Mutating an antibody Fv against an HTH dtxR-type domain

The target was the HTH dtxR-type domain-containing protein from an Anaerolineae bacterium.

Target sequence: MLSLTENQLNTLKTIHEIQQEAEIDVVEDTQLAERIGIPTNAIQGTLEALAEGGYVQLEKVDALSGTRYMVSLTEIGQTAL

Starting Fv, numbered sequentially along each chain: VH: EVQLQQSGPELEKPGASVKISCKASGYTFTKAYMNWVKQSNGKSLEWIGNIHPKKGITSYNQKFKGRATLTVDKSSSTAYMQLKSLTSEDSAVYYCARTLRSNSAFDYWGQGTTLTVSS VL: DIQMTQSPASLSASVGETVTITCRASKNIFGELAWYQQKQGKSPQLLVYNAKKLEEGVPSRFSGSGSGTQFSLKINSLQPEDFGSYYCQHNNIFNRTFGGGTKLEIK

Structure prediction before any mutation:
Amino acid sequence: MLSLTENQLNTLKTIHEIQQEAEIDVVEDTQLAERIGIPTNAIQGTLEALAEGGYVQLEKVDALSGTRYMVSLTEIGQTAL
Amino acid sequence: EVQLQQSGPELEKPGASVKISCKASGYTFTKAYMNWVKQSNGKSLEWIGNIHPKKGITSYNQKFKGRATLTVDKSSSTAYMQLKSLTSEDSAVYYCARTLRSNSAFDYWGQGTTLTVSS
Amino acid sequence: DIQMTQSPASLSASVGETVTITCRASKNIFGELAWYQQKQGKSPQLLVYNAKKLEEGVPSRFSGSGSGTQFSLKINSLQPEDFGSYYCQHNNIFNRTFGGGTKLEIK
């Protein structure tokens, strides 16, 4: 799990924390952004990079307020923690 | 031991609805996802969707959205799949299948329920 | 949606032979792949998960390999109980896609 940035690793940890706290597998980008304390559009680029590396599974959903990302940690992502 | 026991064969007319059950035993029902799979012509497999019994959260294959409804009864450890507006193309064997995590493989399957839709 | 192309569609082999079934994903799925065996008249059973890991109780003559877009299931020293159909599956929380299946028949 070389080359994960500090932001990427923190994002993976936060996904995992929300999953455990809420006993859910799918986390919304708005939940992550709120928990980390950054704008939602700031987390979306990080999620895309993580998905490209296989650390998360990602689905884009178009809403009136803009694109929303639904995310779930993969086995590769869990192993990176 | 984990067992998934499905309800018996169904014969329906086009336009009707059907509800198939899957009774789970041998594990904590609320700790695992229940998935539903369609097998057509004894060969083609398609994922219909899943439900997490604890919170009732569902996900559906787009092909079945609006026609399939997944529910559970926690007190009887039973999952249900309802399929409405039936056509002859819905004639198939339907399986329930368990996974411990939503992105993992299906480790236990029910015995299958045959649905026949004919005019 | 990701397409899973499984080959061959059917295969005949003798007891004791080694066979290989392949599965190709239309895009990179990393190791997010499972293999199932379905004997005639029965429900599918899990053989391999995460592309390479054998499910508990599965004989060691079965092995999974591959990553990315190309995956294989290998059966060494084929036994009479191994004939049936085999399916690959992409495991994605948002949608799951099966290969078209491989029917393995004993000569």

All structures and binding outcomes here were computed from a model and its scoring of the interface, and none was measured.

The first step combined VH S102D, VH N103D and VL N50V, and the modelled interaction got far weaker. In CDR-H3, VH S102 had made a backbone hydrogen bond to target D25 and VH N103 had bonded to the backbone of target L73, while VL N50 had bonded to target E75. The variant could not be placed reliably. Adding carboxylates near an acidic surface and removing a polar partner of E75 were both plausible costs. The starting design remained the reference.

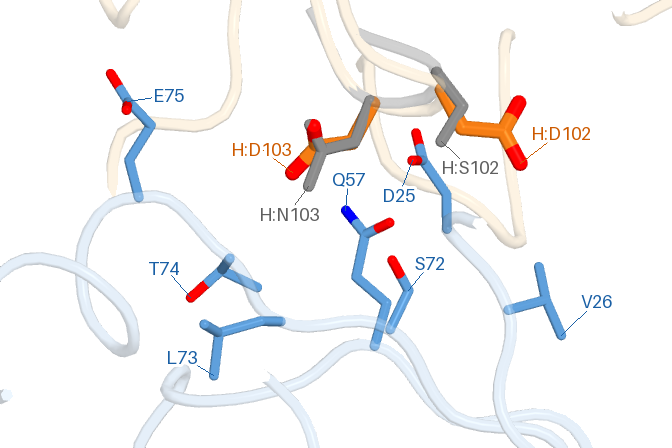
VH S102D and N103D, overlaid on the earlier pose near target D25, L73 and E75, with old side chains gray, new ones orange and target residues blue. Dashes in these pictures mark polar contacts in a single prediction; the text follows the consensus of the predictions, so the two can differ.

VH N103T with VL F30L was expected to reduce affinity sharply. No dependable pose emerged. Threonine may have been too short to keep the bond to target L73, and leucine lacked the flat ring that VL F30 had laid over target G53 and G54. Glycines leave backbone exposed, which an aromatic face covers well.

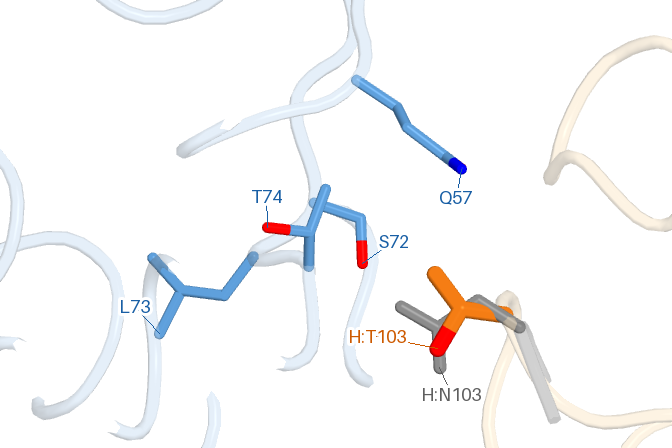
VH N103T beside target Q57, S72, L73 and T74.

Next came VL E32R and VL N50L, a pair predicted to be strongly deleterious. VL E32 had hydrogen-bonded to target Q57 and rested against it. Arginine reversed that charge and added length, while leucine could not replace the bond from VL N50 to target E75. With the docking uncertain, neither could be singled out.

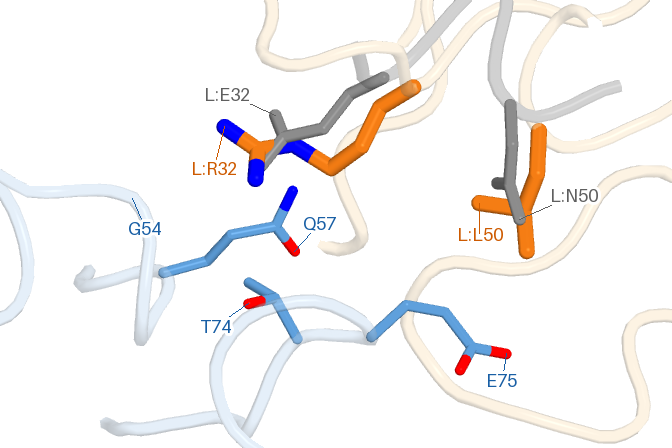
VL E32R and N50L with target G54, Q57, T74 and E75.

VH Y33F plus VH R101F was far inferior by the score and also gave no trustworthy complex. VH Y33 had leaned on target D25, which VH R101 only grazed. Stripping a hydroxyl and a positive charge from beside that carboxylate may have left it in surroundings that were too nonpolar.

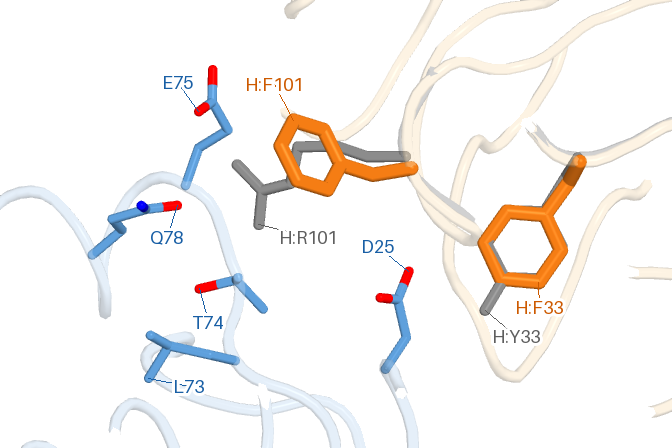
VH Y33F and R101F, overlaid on the earlier pose, with target D25, L73 and E75.

The combination of VH I57F, VL G31N and VL E32Q was expected to enhance affinity. In CDR-H2, VH I57 had made no lasting contact, whereas phenylalanine reached the hydrophobic side chains of target V26 and M70. In CDR-L1, the new VL N31 hydrogen-bonded to target E75, and VL Q32 kept the bond to target Q57 without a negative charge. Each change made chemical sense, though their shares could not be separated. This became the reference.

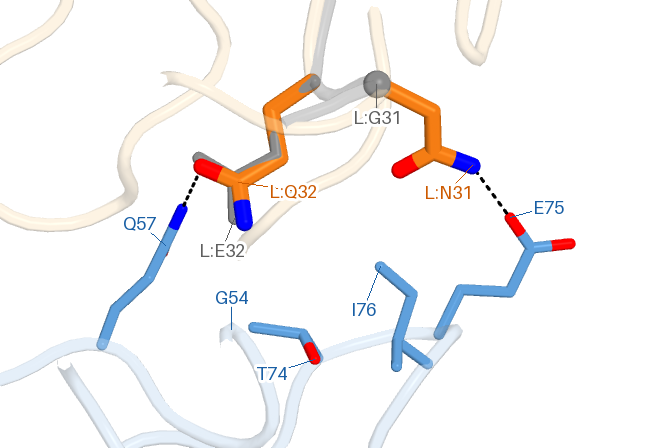
VL G31N and E32Q with target G54, Q57, E75 and I76.

With VH S102P and VL K52N, the modelled interaction got stronger. Proline sat against target D25 as serine had, and VL position 52 stayed clear of the target. The contacts shifted elsewhere: VH Y33 gained a hydrogen bond and VH K55 a salt bridge to D25, while target E75 lost its hydrogen bond to VL N31 and its salt bridge to VL K53. Proline may have stiffened CDR-H3 and subtly reseated the Fv. Both mutations were kept.

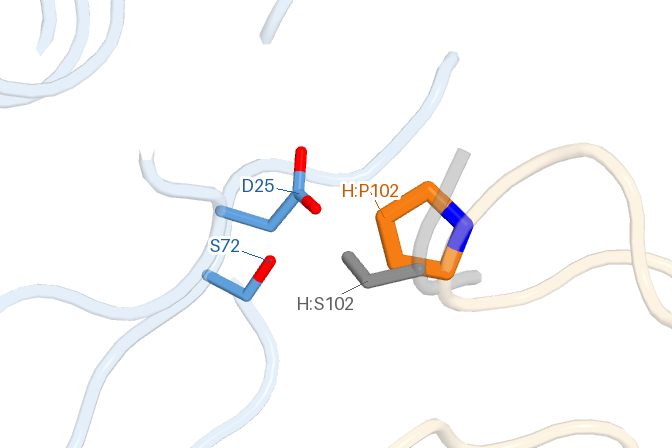
VH S102P with target D25 and S72.

VH Y33A, VH K55E and VL N50H together were predicted to be beneficial. Alanine gave up the tyrosine's hydrogen bond to target D25, but VH H52 took over that role and also met target V26. VH E55 traded the lysine's salt bridge for contact with target I24 and hydrogen bonds to the backbone of D25 and V26. This put like charges close together, a cost the backbone bonds may have offset. VL H50 lay against target E75 without the former hydrogen bond. The reference took on all three.

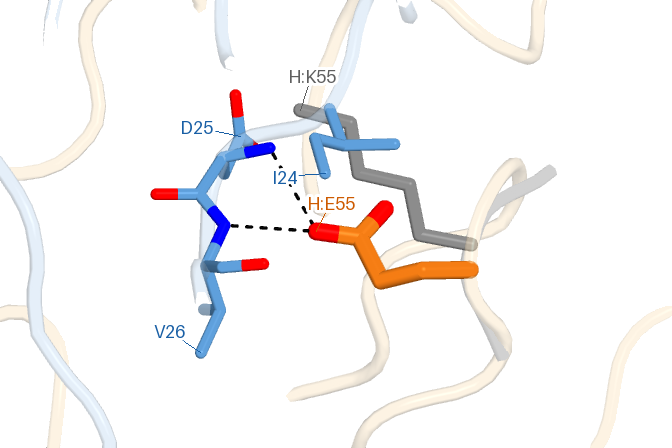
VH K55E at target I24, D25 and V26, with the old binder overlaid on the new pose.

The step with VH G56E, VH L100W and VH D107A was predicted to be neutral. None of these positions engaged the target consistently before or after, which probably explained the tolerance. VH N103 regained a hydrogen bond to the backbone of target L73 without any clear benefit, and the reference stood.

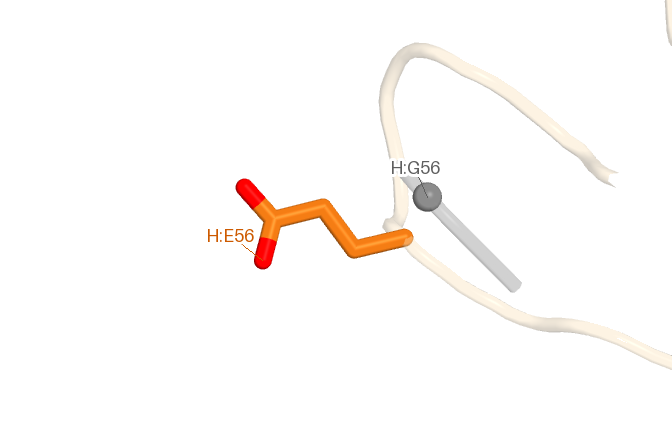
VH G56E, with no target residue near enough to be drawn.

VH F57T and VL F94W were expected to hurt considerably. Threonine lost the contacts with target V26 and M70. In CDR-L3, tryptophan covered the same patch as VL F94, formed by target V26, Q57, L58, E59, M70 and V71. Meanwhile VH H52 slipped off V26 and VH E55 lost its backbone bond to target D25, and a new salt bridge from VH K31 to target E23 did not compensate. CDR-H2 appeared to have loosened, through the missing ring, the bulkier tryptophan or both.

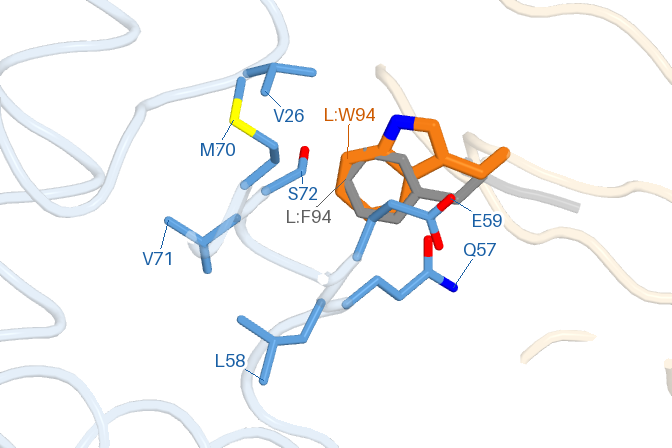
VL F94W against target V26, Q57, E59, M70 and V71.

Combining VH F57L, VL F30M and VL F94A made the modelled interaction much weaker, with no credible pose. This removed the aromatic rings from target V26 and M70, from target G53, G54 and I76, and from the strand surface around target Q57. The replacements were still nonpolar, so shape and buried area probably mattered beyond hydrophobicity alone.

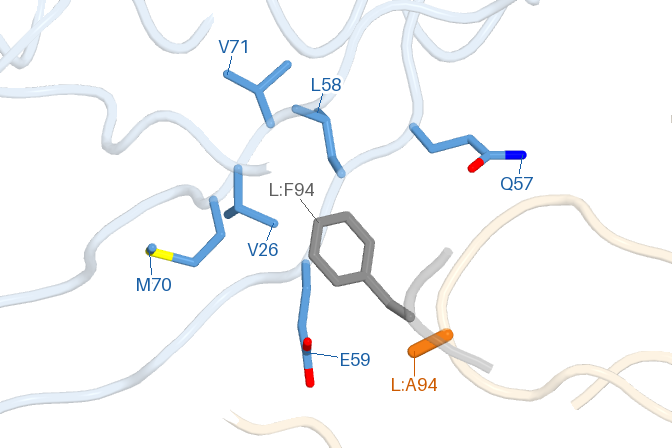
VL F94A, overlaid on the earlier pose, with target V26, Q57 to E59, M70 and V71.

VH S104T with VL R96M was superior by the score and became the reference. Neither position held a steady contact with the target in either form, so the contacts did not explain the gain. An indirect effect on how CDR-H3 and CDR-L3 settled was conceivable.

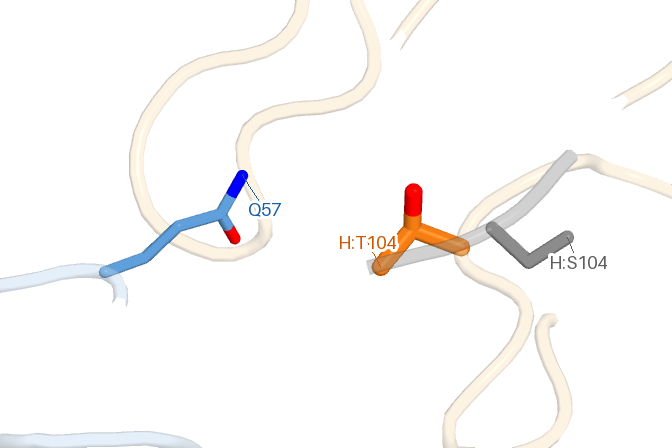
VH S104T near target Q57.

A large loss of affinity was predicted for VH F57I, VH R101V and VL F94V. In the reference, VH R101 formed a salt bridge with target D25 and bonded to the backbone of target I24, and valine could do neither. Both rings that converged on target V26 and M70 also gave way to smaller, branched side chains. The model found no convincing placement.

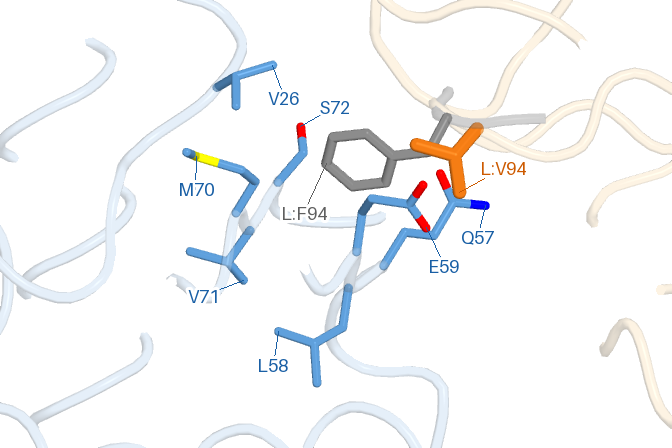
VL F94V, overlaid on the earlier pose, with target V26, Q57, M70 and neighbouring residues.

VH R101Y together with VL F94L was expected to hurt badly, and the binding mode was again unresolved. Tyrosine could offer a hydrogen bond but no positive charge to target D25, and leucine had less surface to spread across the target strands. Either loss could have contributed.

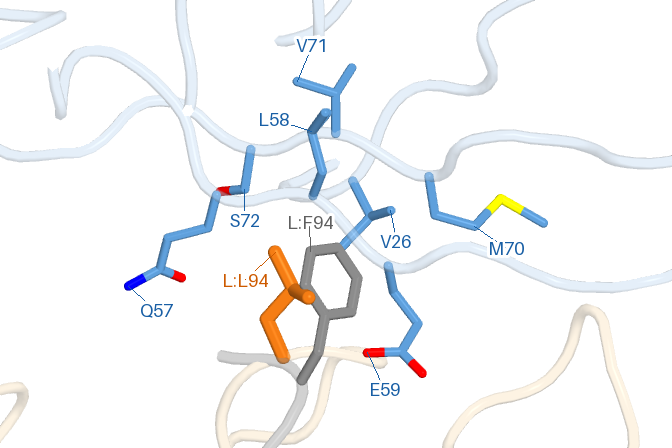
VL F94L with target V26, Q57 to E59 and M70 to S72.

VH K31R, VH H52R and VL F94L proved far inferior by the score. Here the contacts could be read. VH R31 formed a salt bridge with target E23, which lysine had only brushed, and VH R52 replaced the histidine's hydrogen bond to target D25 with a salt bridge. VL L94, however, reached only target E59 and M70, losing V26, Q57, L58 and V71. The shrunken footprint was a likely cause, although the arginines might have carried their own cost.

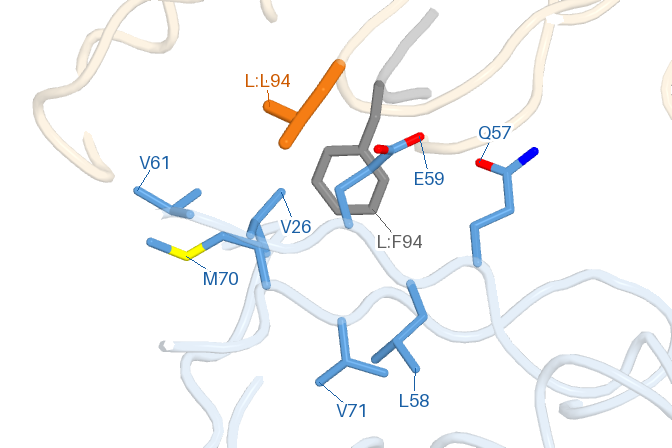
VL F94L with target V26, Q57, E59, V61 and M70.

The set of VH E55Y, VH F57I and VL N31G was expected to reduce affinity. Tyrosine stayed on target I24 and removed the like-charge clash, but forfeited the backbone bonds to target D25 and V26. Isoleucine still touched V26 and M70. Glycine abandoned the contact with target I76 and the hydrogen bond to target E75, which VL N31 had by then recovered. New bonds from VH A33 to D25 and VH S59 to target E59 were apparently not enough to make up the loss.

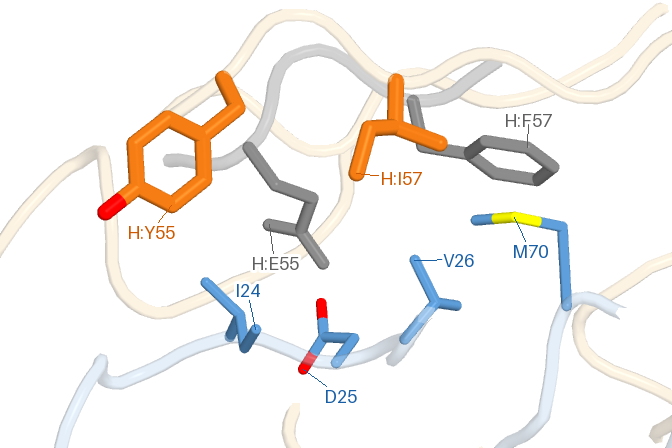
VH E55Y and F57I with target I24, D25, V26 and M70.

VH A33G and VH P102G left the predicted affinity essentially unchanged and were not adopted. VH position 33 only skimmed target D25 as either residue, and VH G102 lost the proline's faint contacts with target L73, T74, E75 and Q78. Neither side chain seemed essential, which also cautioned against crediting proline rigidity for the earlier gain.

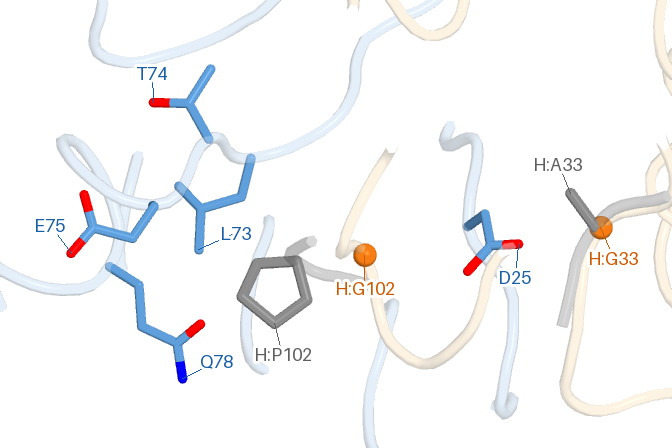
VH A33G and P102G with target D25, L73, T74, E75 and Q78.

Pairing VH A32D with VH A33G was predicted to be severely deleterious and left the pose undetermined. Both alanines had been at the fringe of target D25. Since VH A33G had been tolerated alongside VH P102G, the aspartate was the likelier cause, perhaps by repelling D25 or disturbing CDR-H1.

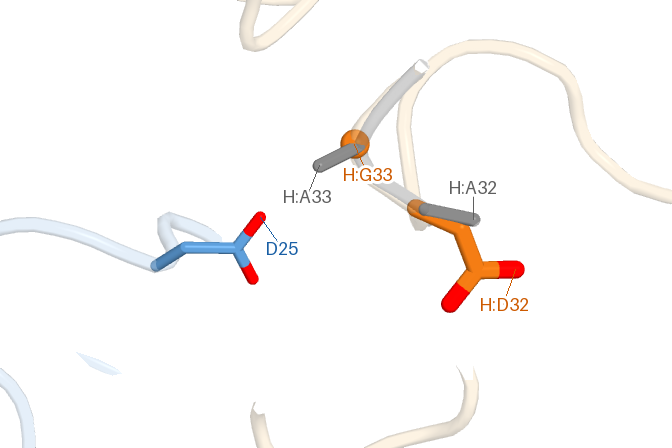
VH A32D and A33G, overlaid on the earlier pose, near target D25.

The best design was therefore the reference reached with VH S104T and VL R96M. It also carried VH Y33A, K55E, I57F and S102P, and VL G31N, E32Q, N50H and K52N. Its predicted binding was far stronger than that of the start, and its interface was modelled with confidence.

Final Fv: VH: EVQLQQSGPELEKPGASVKISCKASGYTFTKAAMNWVKQSNGKSLEWIGNIHPKEGFTSYNQKFKGRATLTVDKSSSTAYMQLKSLTSEDSAVYYCARTLRPNTAFDYWGQGTTLTVSS VL: DIQMTQSPASLSASVGETVTITCRASKNIFNQLAWYQQKQGKSPQLLVYHANKLEEGVPSRFSGSGSGTQFSLKINSLQPEDFGSYYCQHNNIFNMTFGGGTKLEIK

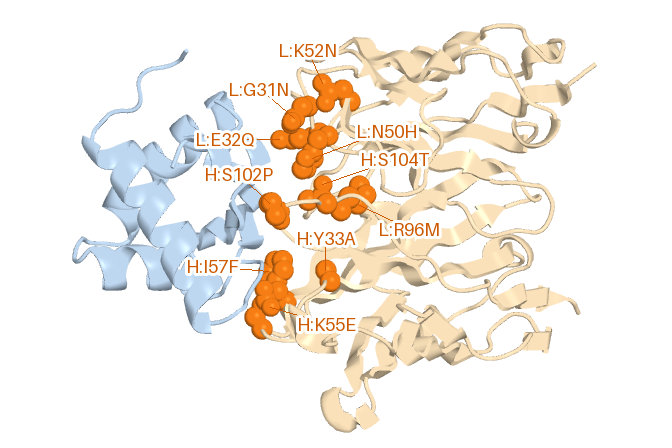
The final complex, with the target pale blue, the binder pale orange and side chains that differ from the start as orange spheres.

Taken together, the predictions favored aromatic coverage bordered by well-placed hydrogen bonds. VL F94 spanned target V26 and the strands at Q57 to E59 and M70 to V71, VH F57 joined it on V26 and M70, and VL F30 covered target G53, G54 and I76. Every variant that replaced one of these phenylalanines scored lower, though always in company with other mutations.

The target loop from I24 to V26 was best served by the positive charge of VH R101, a hydrogen bond from VH H52 and the backbone bonds of VH E55, with VH K54 against I24. Target Q57 was held by the amide of VL Q32 and the backbone of VL N91 and I93, and target E75 by polar VL N31 with VL H50 alongside. The predictions argued against shrinking the aromatic rings, removing VH R101, putting aliphatic residues at VL position 50, or counting on extra salt bridges to replace lost packing. They also disfavored new carboxylates near target D25, except where, as with VH E55, the side chain was placed to bond with the target backbone.